Mutating a nanobody against a Cytophagales response regulator

The starting design is a nanobody of 123 residues, modelled with all three CDR loops against a response regulator from Cytophagales. The target sequence may be a single domain of that protein. All structures and binding effects described here come from computation, and none has been measured in a laboratory.

Target sequence: MDKKSVLVVDDERDICMILSAMLEKKGFDVSVAYSHETAEKIIDEIKNKSIAFIDINLPDGDGYSLATRLKKKSNDAIVYLISARETPEDSDLKQSMADGFISKPFSKKEIFEAINNEEL

Starting nanobody: QVQLQESGGGLVQAGGSLRLSCAASGQTDSLAQTGWFRQAPGKEREFVALIINIVDITYYADSVQGRFTISRDNAETTVYLQMNSLKPEDTAVYYCAAGDRLTLYDPYDYDYWGQGTQVTVSS

Predicted complex (target, then binder):
Amino acid sequence: MDKKSVLVVDDERDICMILSAMLEKKGFDVSVAYSHETAEKIIDEIKNKSIAFIDINLPDGDGYSLATRLKKKSNDAIVYLISARETPEDSDLKQSMADGFISKPFSKKEIFEAINNEEL
Amino acid sequence: QVQLQESGGGLVQAGGSLRLSCAASGQTDSLAQTGWFRQAPGKEREFVALIINIVDITYYADSVQGRFTISRDNAETTVYLQMNSLKPEDTAVYYCAAGDRLTLYDPYDYDYWGQGTQVTVSS
Repeated sequence: MDKKSVLVVDDERDICMILSAMLEKKGFDVSVAYSHETAEKIIDEIKNKSIAFIDINLPDGDGYSLATRLKKKSNDAIVYLISARETPEDSDLKQSMADGFISKPFSKKEIFEAINNEEL
Repeated sequence: QVQLQESGGGLVQAGGSLRLSCAASGQTDSLAQTGWFRQAPGKEREFVALIINIVDITYYADSVQGRFTISRDNAETTVYLQMNSLKPEDTAVYYCAAGDRLTLYDPYDYDYWGQGTQVTVSS
């Protein structure tokens, strides 16, 4: 069976490095994008069910549009938005099709609960 | 609740070495990061080094890069700071700190603190 895949999108390279290392230790294949443009290319090539953690604030675009793009590419994809700002309004979350939201700074527990809940 | 206890401080000549230890006890499974900070008399507490607990990624302040090394033991309950090529300006109280969230460098964001261990570097 294929390894489960995770996409991490954040322009903060330290966060991407730490998060990908944590998820790889849990047995996931992790892809990382530091920008909206790179994330779009990765999303367009996704072939399997995936989980994504996408920062809302990117230097060249917003994470809401990436969440929508991934959901349209893979209906069963699971997407969590991440932000250092206030919790997104319910309408913004719904329009993006994201499954949930995680505030920065985040804990190991929040990330691991996200992957456990969405894999069911 | 996590408790941190530093050890290994002392008096050392310039150019010498010391190894600090930080033993963590309690509910340590939640810890995401452990680090060292220092405070000289009359100065603000400043970042020295940190390690990301689960994956051992390390970060250092510019002033200690190449001289200090942070590491963890095999049981992952003790964090070490190996301090080489010590200078008089490294004289400070060194504090071990740990936190449940990935906040990195800011001392105000760490949840747990040790009591501190004095390091004195004489010329």

Residues are numbered sequentially along each chain, not by an antibody scheme. In CDR1, D29 and L31 make backbone hydrogen bonds to target K108. CDR2 lies along a target helix, with I52 against I18, V55 against A21 and M22, I57 against M17 and I18, and Y59 against D14 and I18. Binder I54 touches target K108 and F112 and makes a backbone hydrogen bond to K25. In CDR3, R101, L102 and T103 meet the target loop from P105 to S107, while Y105 hydrogen-bonds to target D14.

Each trial mutates the best design so far, called the reference, and is compared with it. Mutations are always in the binder.

Is binding to the target preserved in the S30→L + R101→D variant? No, predicted binding is greatly reduced. In the reference, S30 only grazes target K108, but R101 lies along target P105, F106 and S107, hydrogen-bonds to the P105 backbone and forms a salt bridge with E110. The variant cannot be placed reliably on the target. A short, acidic aspartate near E110 is a plausible cause, though the two mutations are not separated here. Neither is kept.

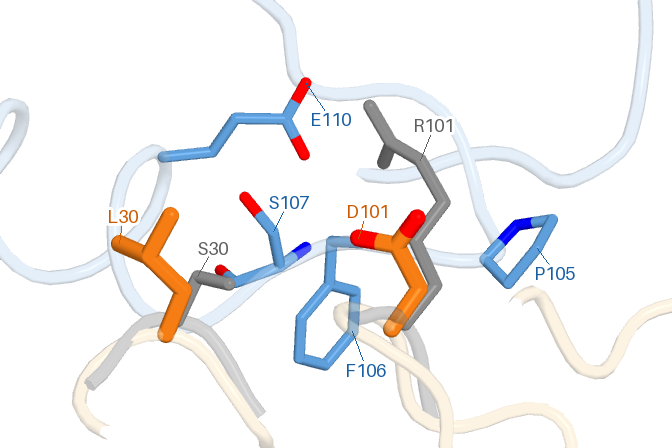
S30→L + R101→D is laid onto the reference pose near target P105, F106, S107 and E110, with old side chains gray, new ones orange and target residues blue. Throughout, dashed lines are the polar contacts of just the one model drawn; the text follows the consensus of the predictions, so the two can differ.

Would D100→E likely compromise the binder's hold on the target? Unlikely; the predicted hold stays about the same. Aspartate at this CDR3 position only brushes target S107 and K108, and glutamate, with the same charge and a little more reach, does no more. The reference keeps D100.

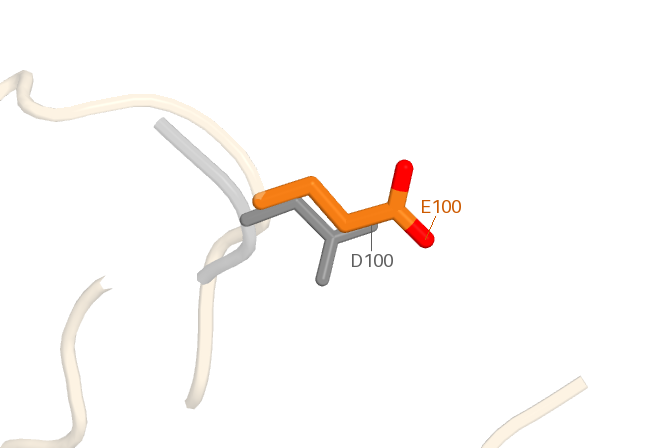
D100→E is shown with no target residue close enough to draw.

True or false: would L102→F cost the binder some of its binding? False; it is predicted to gain a great deal. Leucine rests against target I18 and F106, with a hydrogen bond between its backbone and that of F106. Phenylalanine keeps all of this and also reaches M22 and K108. Elsewhere, binder I54 now meets target M22, and binder L104 meets target D14. The larger ring probably fills this mostly hydrophobic patch between helix and loop more completely. This variant becomes the reference.

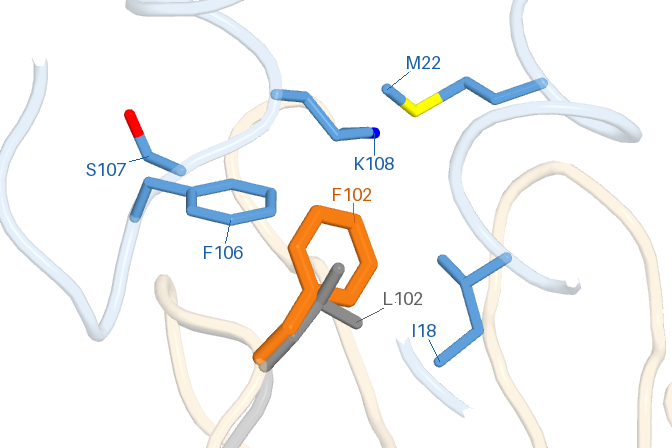
L102→F is shown among target I18, M22, F106, S107 and K108.

Is binding increased, decreased or unchanged by D100→L + F102→E? Decreased, and sharply, in the prediction. D100 has only glancing contact with the target, whereas F102 sits against target I18, M22, F106 and K108. No dependable bound arrangement emerges for the variant. Burying a carboxylate among nonpolar side chains would be costly, which makes F102→E the likelier cause, but D100→L may contribute. Both are dropped.

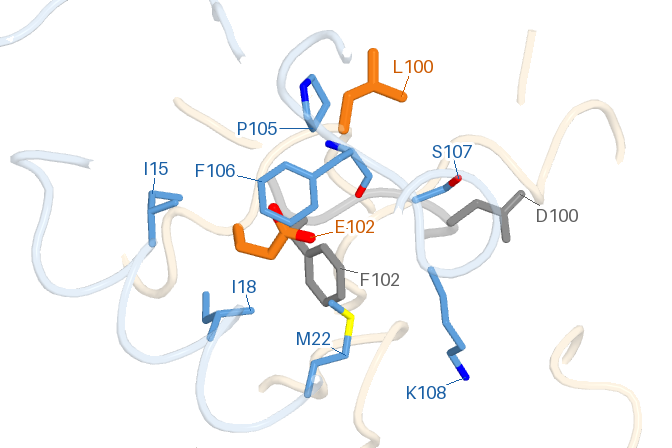
D100→L + F102→E is shown with target residues including I18, M22, F106 and K108.

Is S30→T likely to make the binder stickier toward the target? No, computed binding is essentially unchanged. Serine in CDR1 skims target K108, and so does threonine, whose extra methyl group apparently finds nothing useful to rest on. S30 stays.

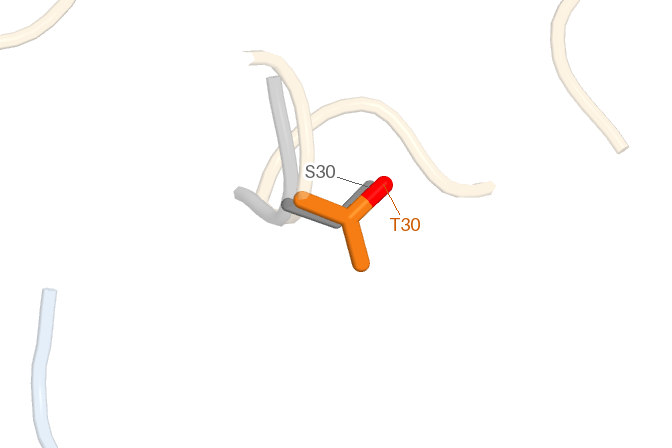
S30→T is shown without target residues, as none lies near enough.

Does the R101→W variant preserve binding to the target? No, it is predicted to bind far more weakly. Tryptophan still lies against target P105, F106 and S107, and binder F102 even gains contact with S107. However, arginine's hydrogen bond to the P105 backbone and its salt bridge with target E110 are gone. This suggests that covering the loop is not enough, and that a flexible side chain with a positive tip suits it better than a rigid ring. R101 is retained.

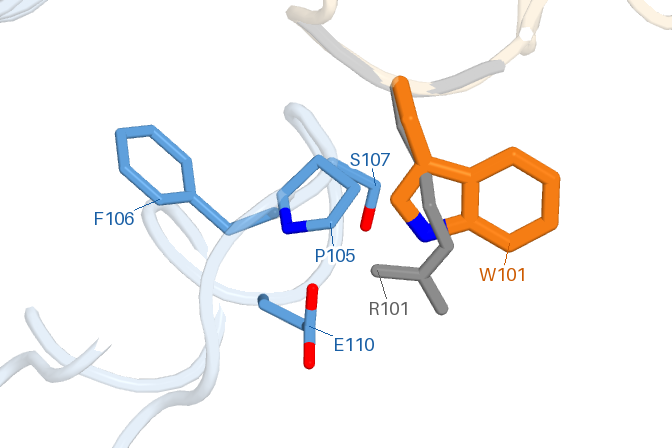
R101→W is shown beside target P105, F106, S107 and E110.

Would A32→D + N53→L be likely to loosen the binder's hold? Unlikely; the hold is predicted to tighten. A32 in CDR1 has no lasting contact with the target. Aspartate there rests against target S107 and K108, hydrogen-bonds to the K108 backbone and forms a salt bridge with its side chain. Binder F102 also picks up S107, while I54 loses its contact with K108. Position 53 in CDR2 makes no steady contact as either asparagine or leucine. The new charge pair is the natural explanation, although an indirect effect of L53 cannot be excluded. Both mutations enter the reference, joining F102.

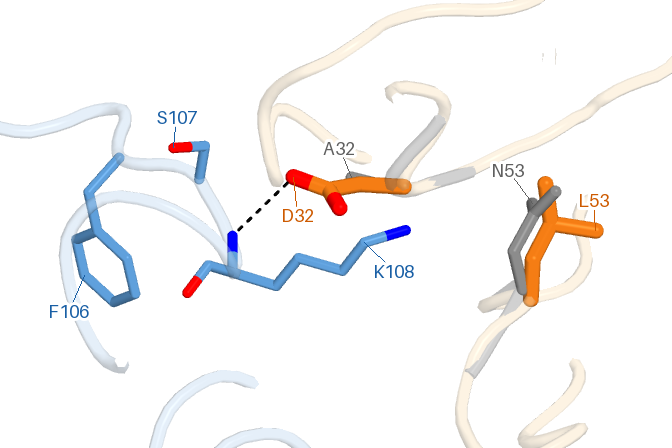
A32→D + N53→L is shown with target F106, S107 and K108.

Does T103→V + D109→L increase binding, decrease it or leave it unchanged? It leaves predicted binding about unchanged. Valine has nearly the shape of threonine and sits on target P105 as threonine does, while binder position 109 has no steady contact before or after. Binder I57 loses touch with target I18, and L104 with target D14, at no evident net cost. Neither mutation is carried forward.

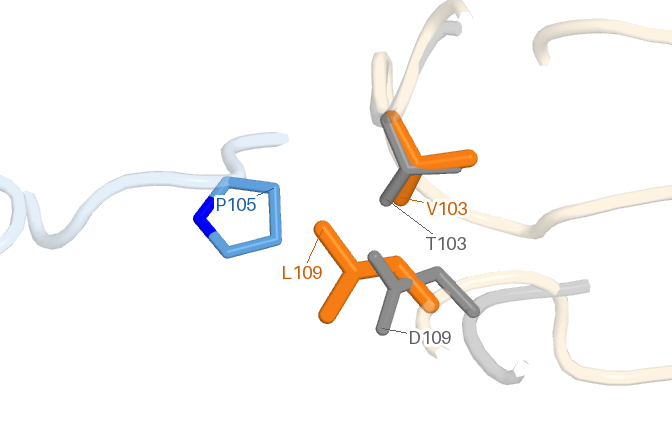
T103→V + D109→L is shown with target P105.

Is L104→R likely to make the binder stickier? No, it is predicted to be much less sticky. Leucine in CDR3 lies against target D14. Arginine gives up that contact for a salt bridge with target E12, and the neighbouring binder Y105 loses its hydrogen bond to D14. A positive charge looks well matched to this acidic patch, but the new pairing apparently fails to repay the disturbed fit around D14. The reference keeps L104.

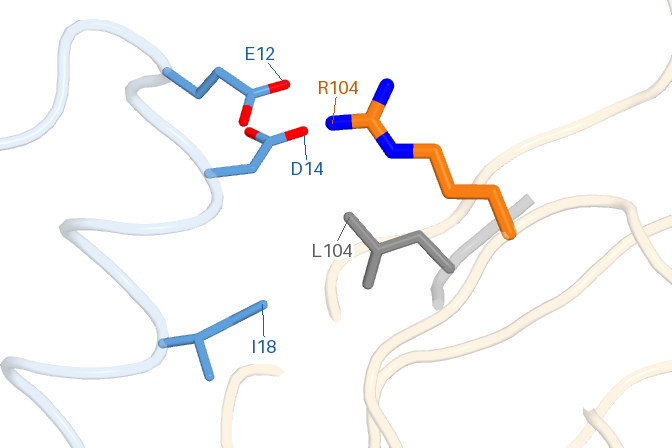
L104→R is shown near target E12, D14 and I18.

Is binding preserved with V55→L + I57→M? No, modelled binding is reduced. In CDR2, leucine keeps valine's contacts with target A21 and M22 and adds I18. Methionine, though, only skims M17, I18 and A21, where isoleucine sits snugly on M17 and I18. Binder L104 also loses contact with target D14. The compact, beta-branched originals may fit this helix better than longer side chains, but the loss cannot be assigned to either mutation alone. Neither is kept.

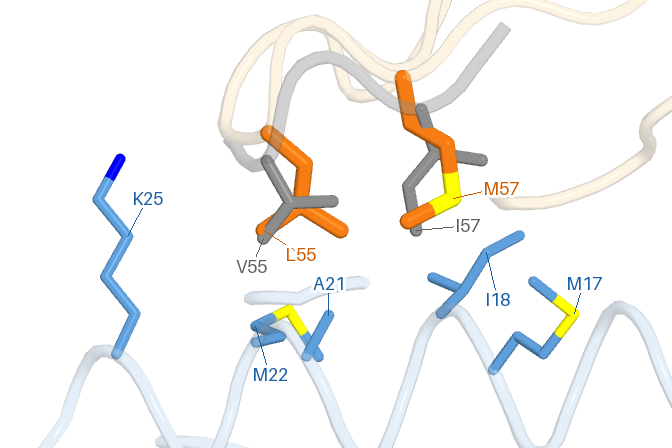
V55→L + I57→M is shown against target M17, I18, A21, M22 and K25.

Would D100→E compromise the hold now that the reference carries D32, L53 and F102? Unlikely; the computed hold again stays about the same. Either acid makes only marginal contact with target S107, so the changes around it have given the longer side chain no new partner. D100 remains.

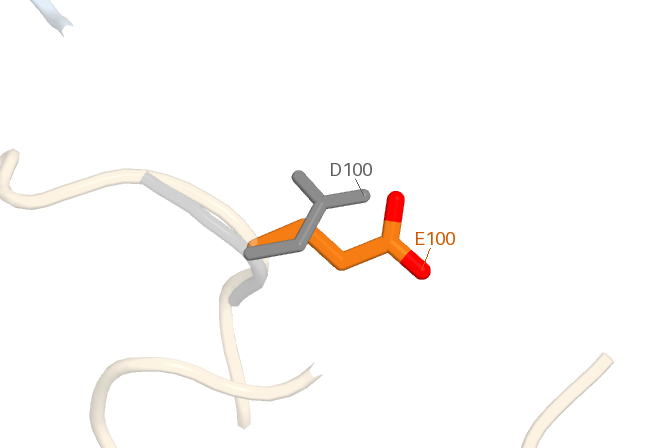
D100→E is shown on the updated reference, with no target residue near enough to draw.

Is it true or false that D100→T would cost the binder some binding? False; predicted binding is retained at about the same level. Threonine grazes target S107 just as aspartate does. Since this mutation removes the negative charge, that charge seems to matter little at the interface. The reference is unchanged.

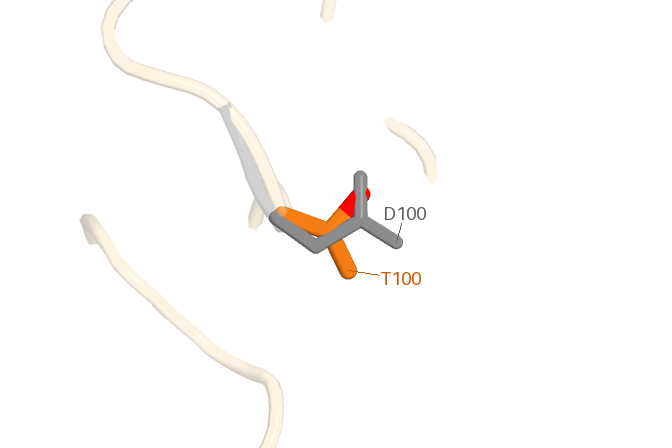
D100→T is shown with no target residue in drawing range.

With T103→V alone, is binding increased, decreased or unchanged? Essentially unchanged, according to the prediction. Contact with target P105 persists without threonine's hydroxyl, suggesting that shape counts for more than polarity here. Binder I54 regains target K108, while I57 loses target I18 and L104 loses target D14. These shifts bring no clear advantage, and T103 stays.

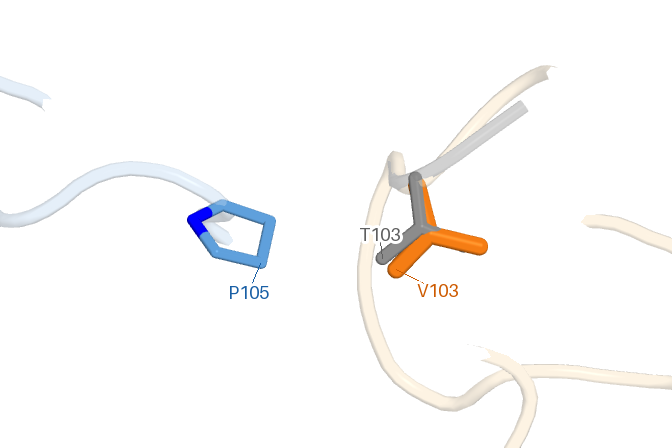
T103→V is shown next to target P105.

Is I57→L + L104→R likely to make the binder stickier toward the target? No, it is expected to be far less sticky. Residue 57 leaves target M17 and I18 for D14, and arginine at 104 replaces leucine's packing against D14 with a salt bridge. Binder Y59 gains a hydrogen bond to D14, and I54 gains contact with target A21. Meanwhile, the backbone hydrogen bonds from binder L31 to target K108 and from I54 to target K25 disappear, as does the contact of D32 with target S107. The binder seems to shift at the expense of its other anchors. L104→R is already damaging alone, so the part played by I57→L is unclear. Both are discarded.

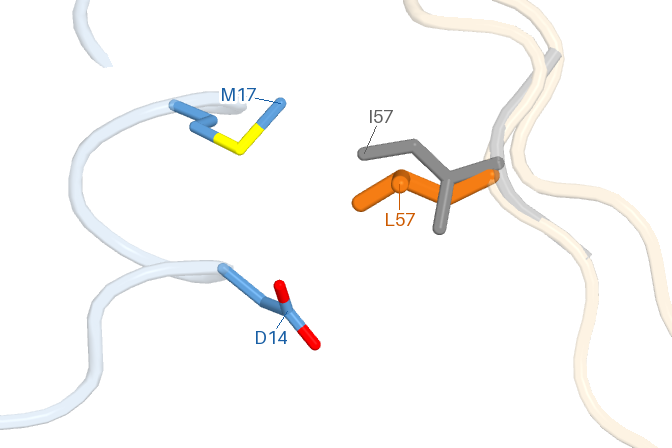
I57→L is shown near target D14 and M17, with the old binder laid onto the new pose.

Is binding to the target preserved in the F102→Q variant? No, predicted binding falls steeply. Glutamine keeps the backbone hydrogen bond with target F106 and still touches I18, M22 and F106, but it loses S107 and K108. A polar amide is probably a poor substitute for a broad nonpolar ring here, even when it reaches many of the same neighbours. F102 is kept.

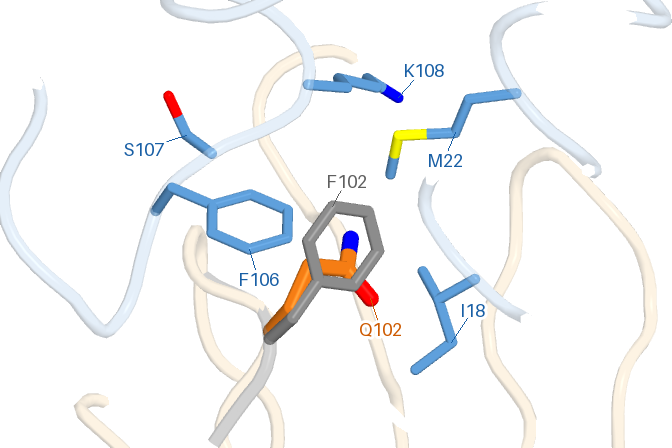
F102→Q is shown among target I18, M22, F106, S107 and K108.

Which design comes out best overall? It is the one carrying A32→D + N53→L + L102→F, which has a confidently modelled interface and is predicted to bind far better than the starting nanobody.

Final sequence: QVQLQESGGGLVQAGGSLRLSCAASGQTDSLDQTGWFRQAPGKEREFVALIILIVDITYYADSVQGRFTISRDNAETTVYLQMNSLKPEDTAVYYCAAGDRFTLYDPYDYDYWGQGTQVTVSS

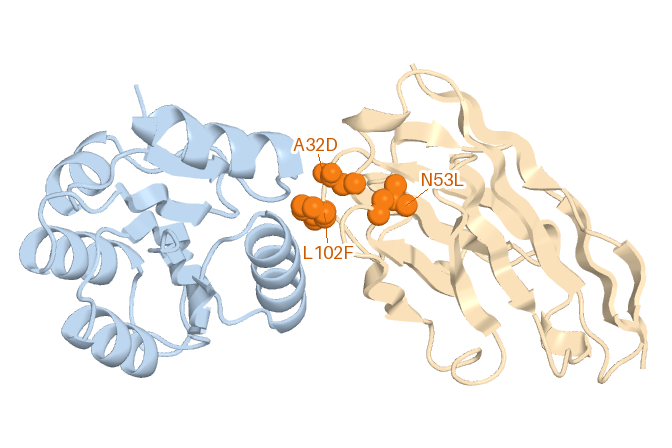
The whole final complex is shown with the target pale blue, the binder pale orange and the side chains from A32→D + N53→L + L102→F as orange spheres.

What does this target want from a binder? Above all, the predictions favor a large hydrophobic side chain at binder position 102, set against target I18, M22 and F106, with its backbone bonded to F106. Phenylalanine does much better there than leucine or glutamine. They also favor arginine at 101 along target P105 and F106, although its earlier salt bridge and hydrogen bond are not among the final model's contacts. In CDR1, they favor backbone hydrogen bonds from D29 and L31 to target K108, joined by an aspartate at 32, whose benefit is seen only together with L53. Branched nonpolar residues at 52, 54, 55 and 57 cover the target helix from M17 to M22, while Y59, L104 and Y105 gather around target D14.

What do the predictions advise against? They disfavor polar or charged residues at 102, tryptophan and probably aspartate at 101, the pairing of L55 with M57, and arginine at 104, even though it finds a salt bridge. Conservative mutations at 30 and 103, and glutamate or threonine at 100, are tolerated but offer no predicted gain.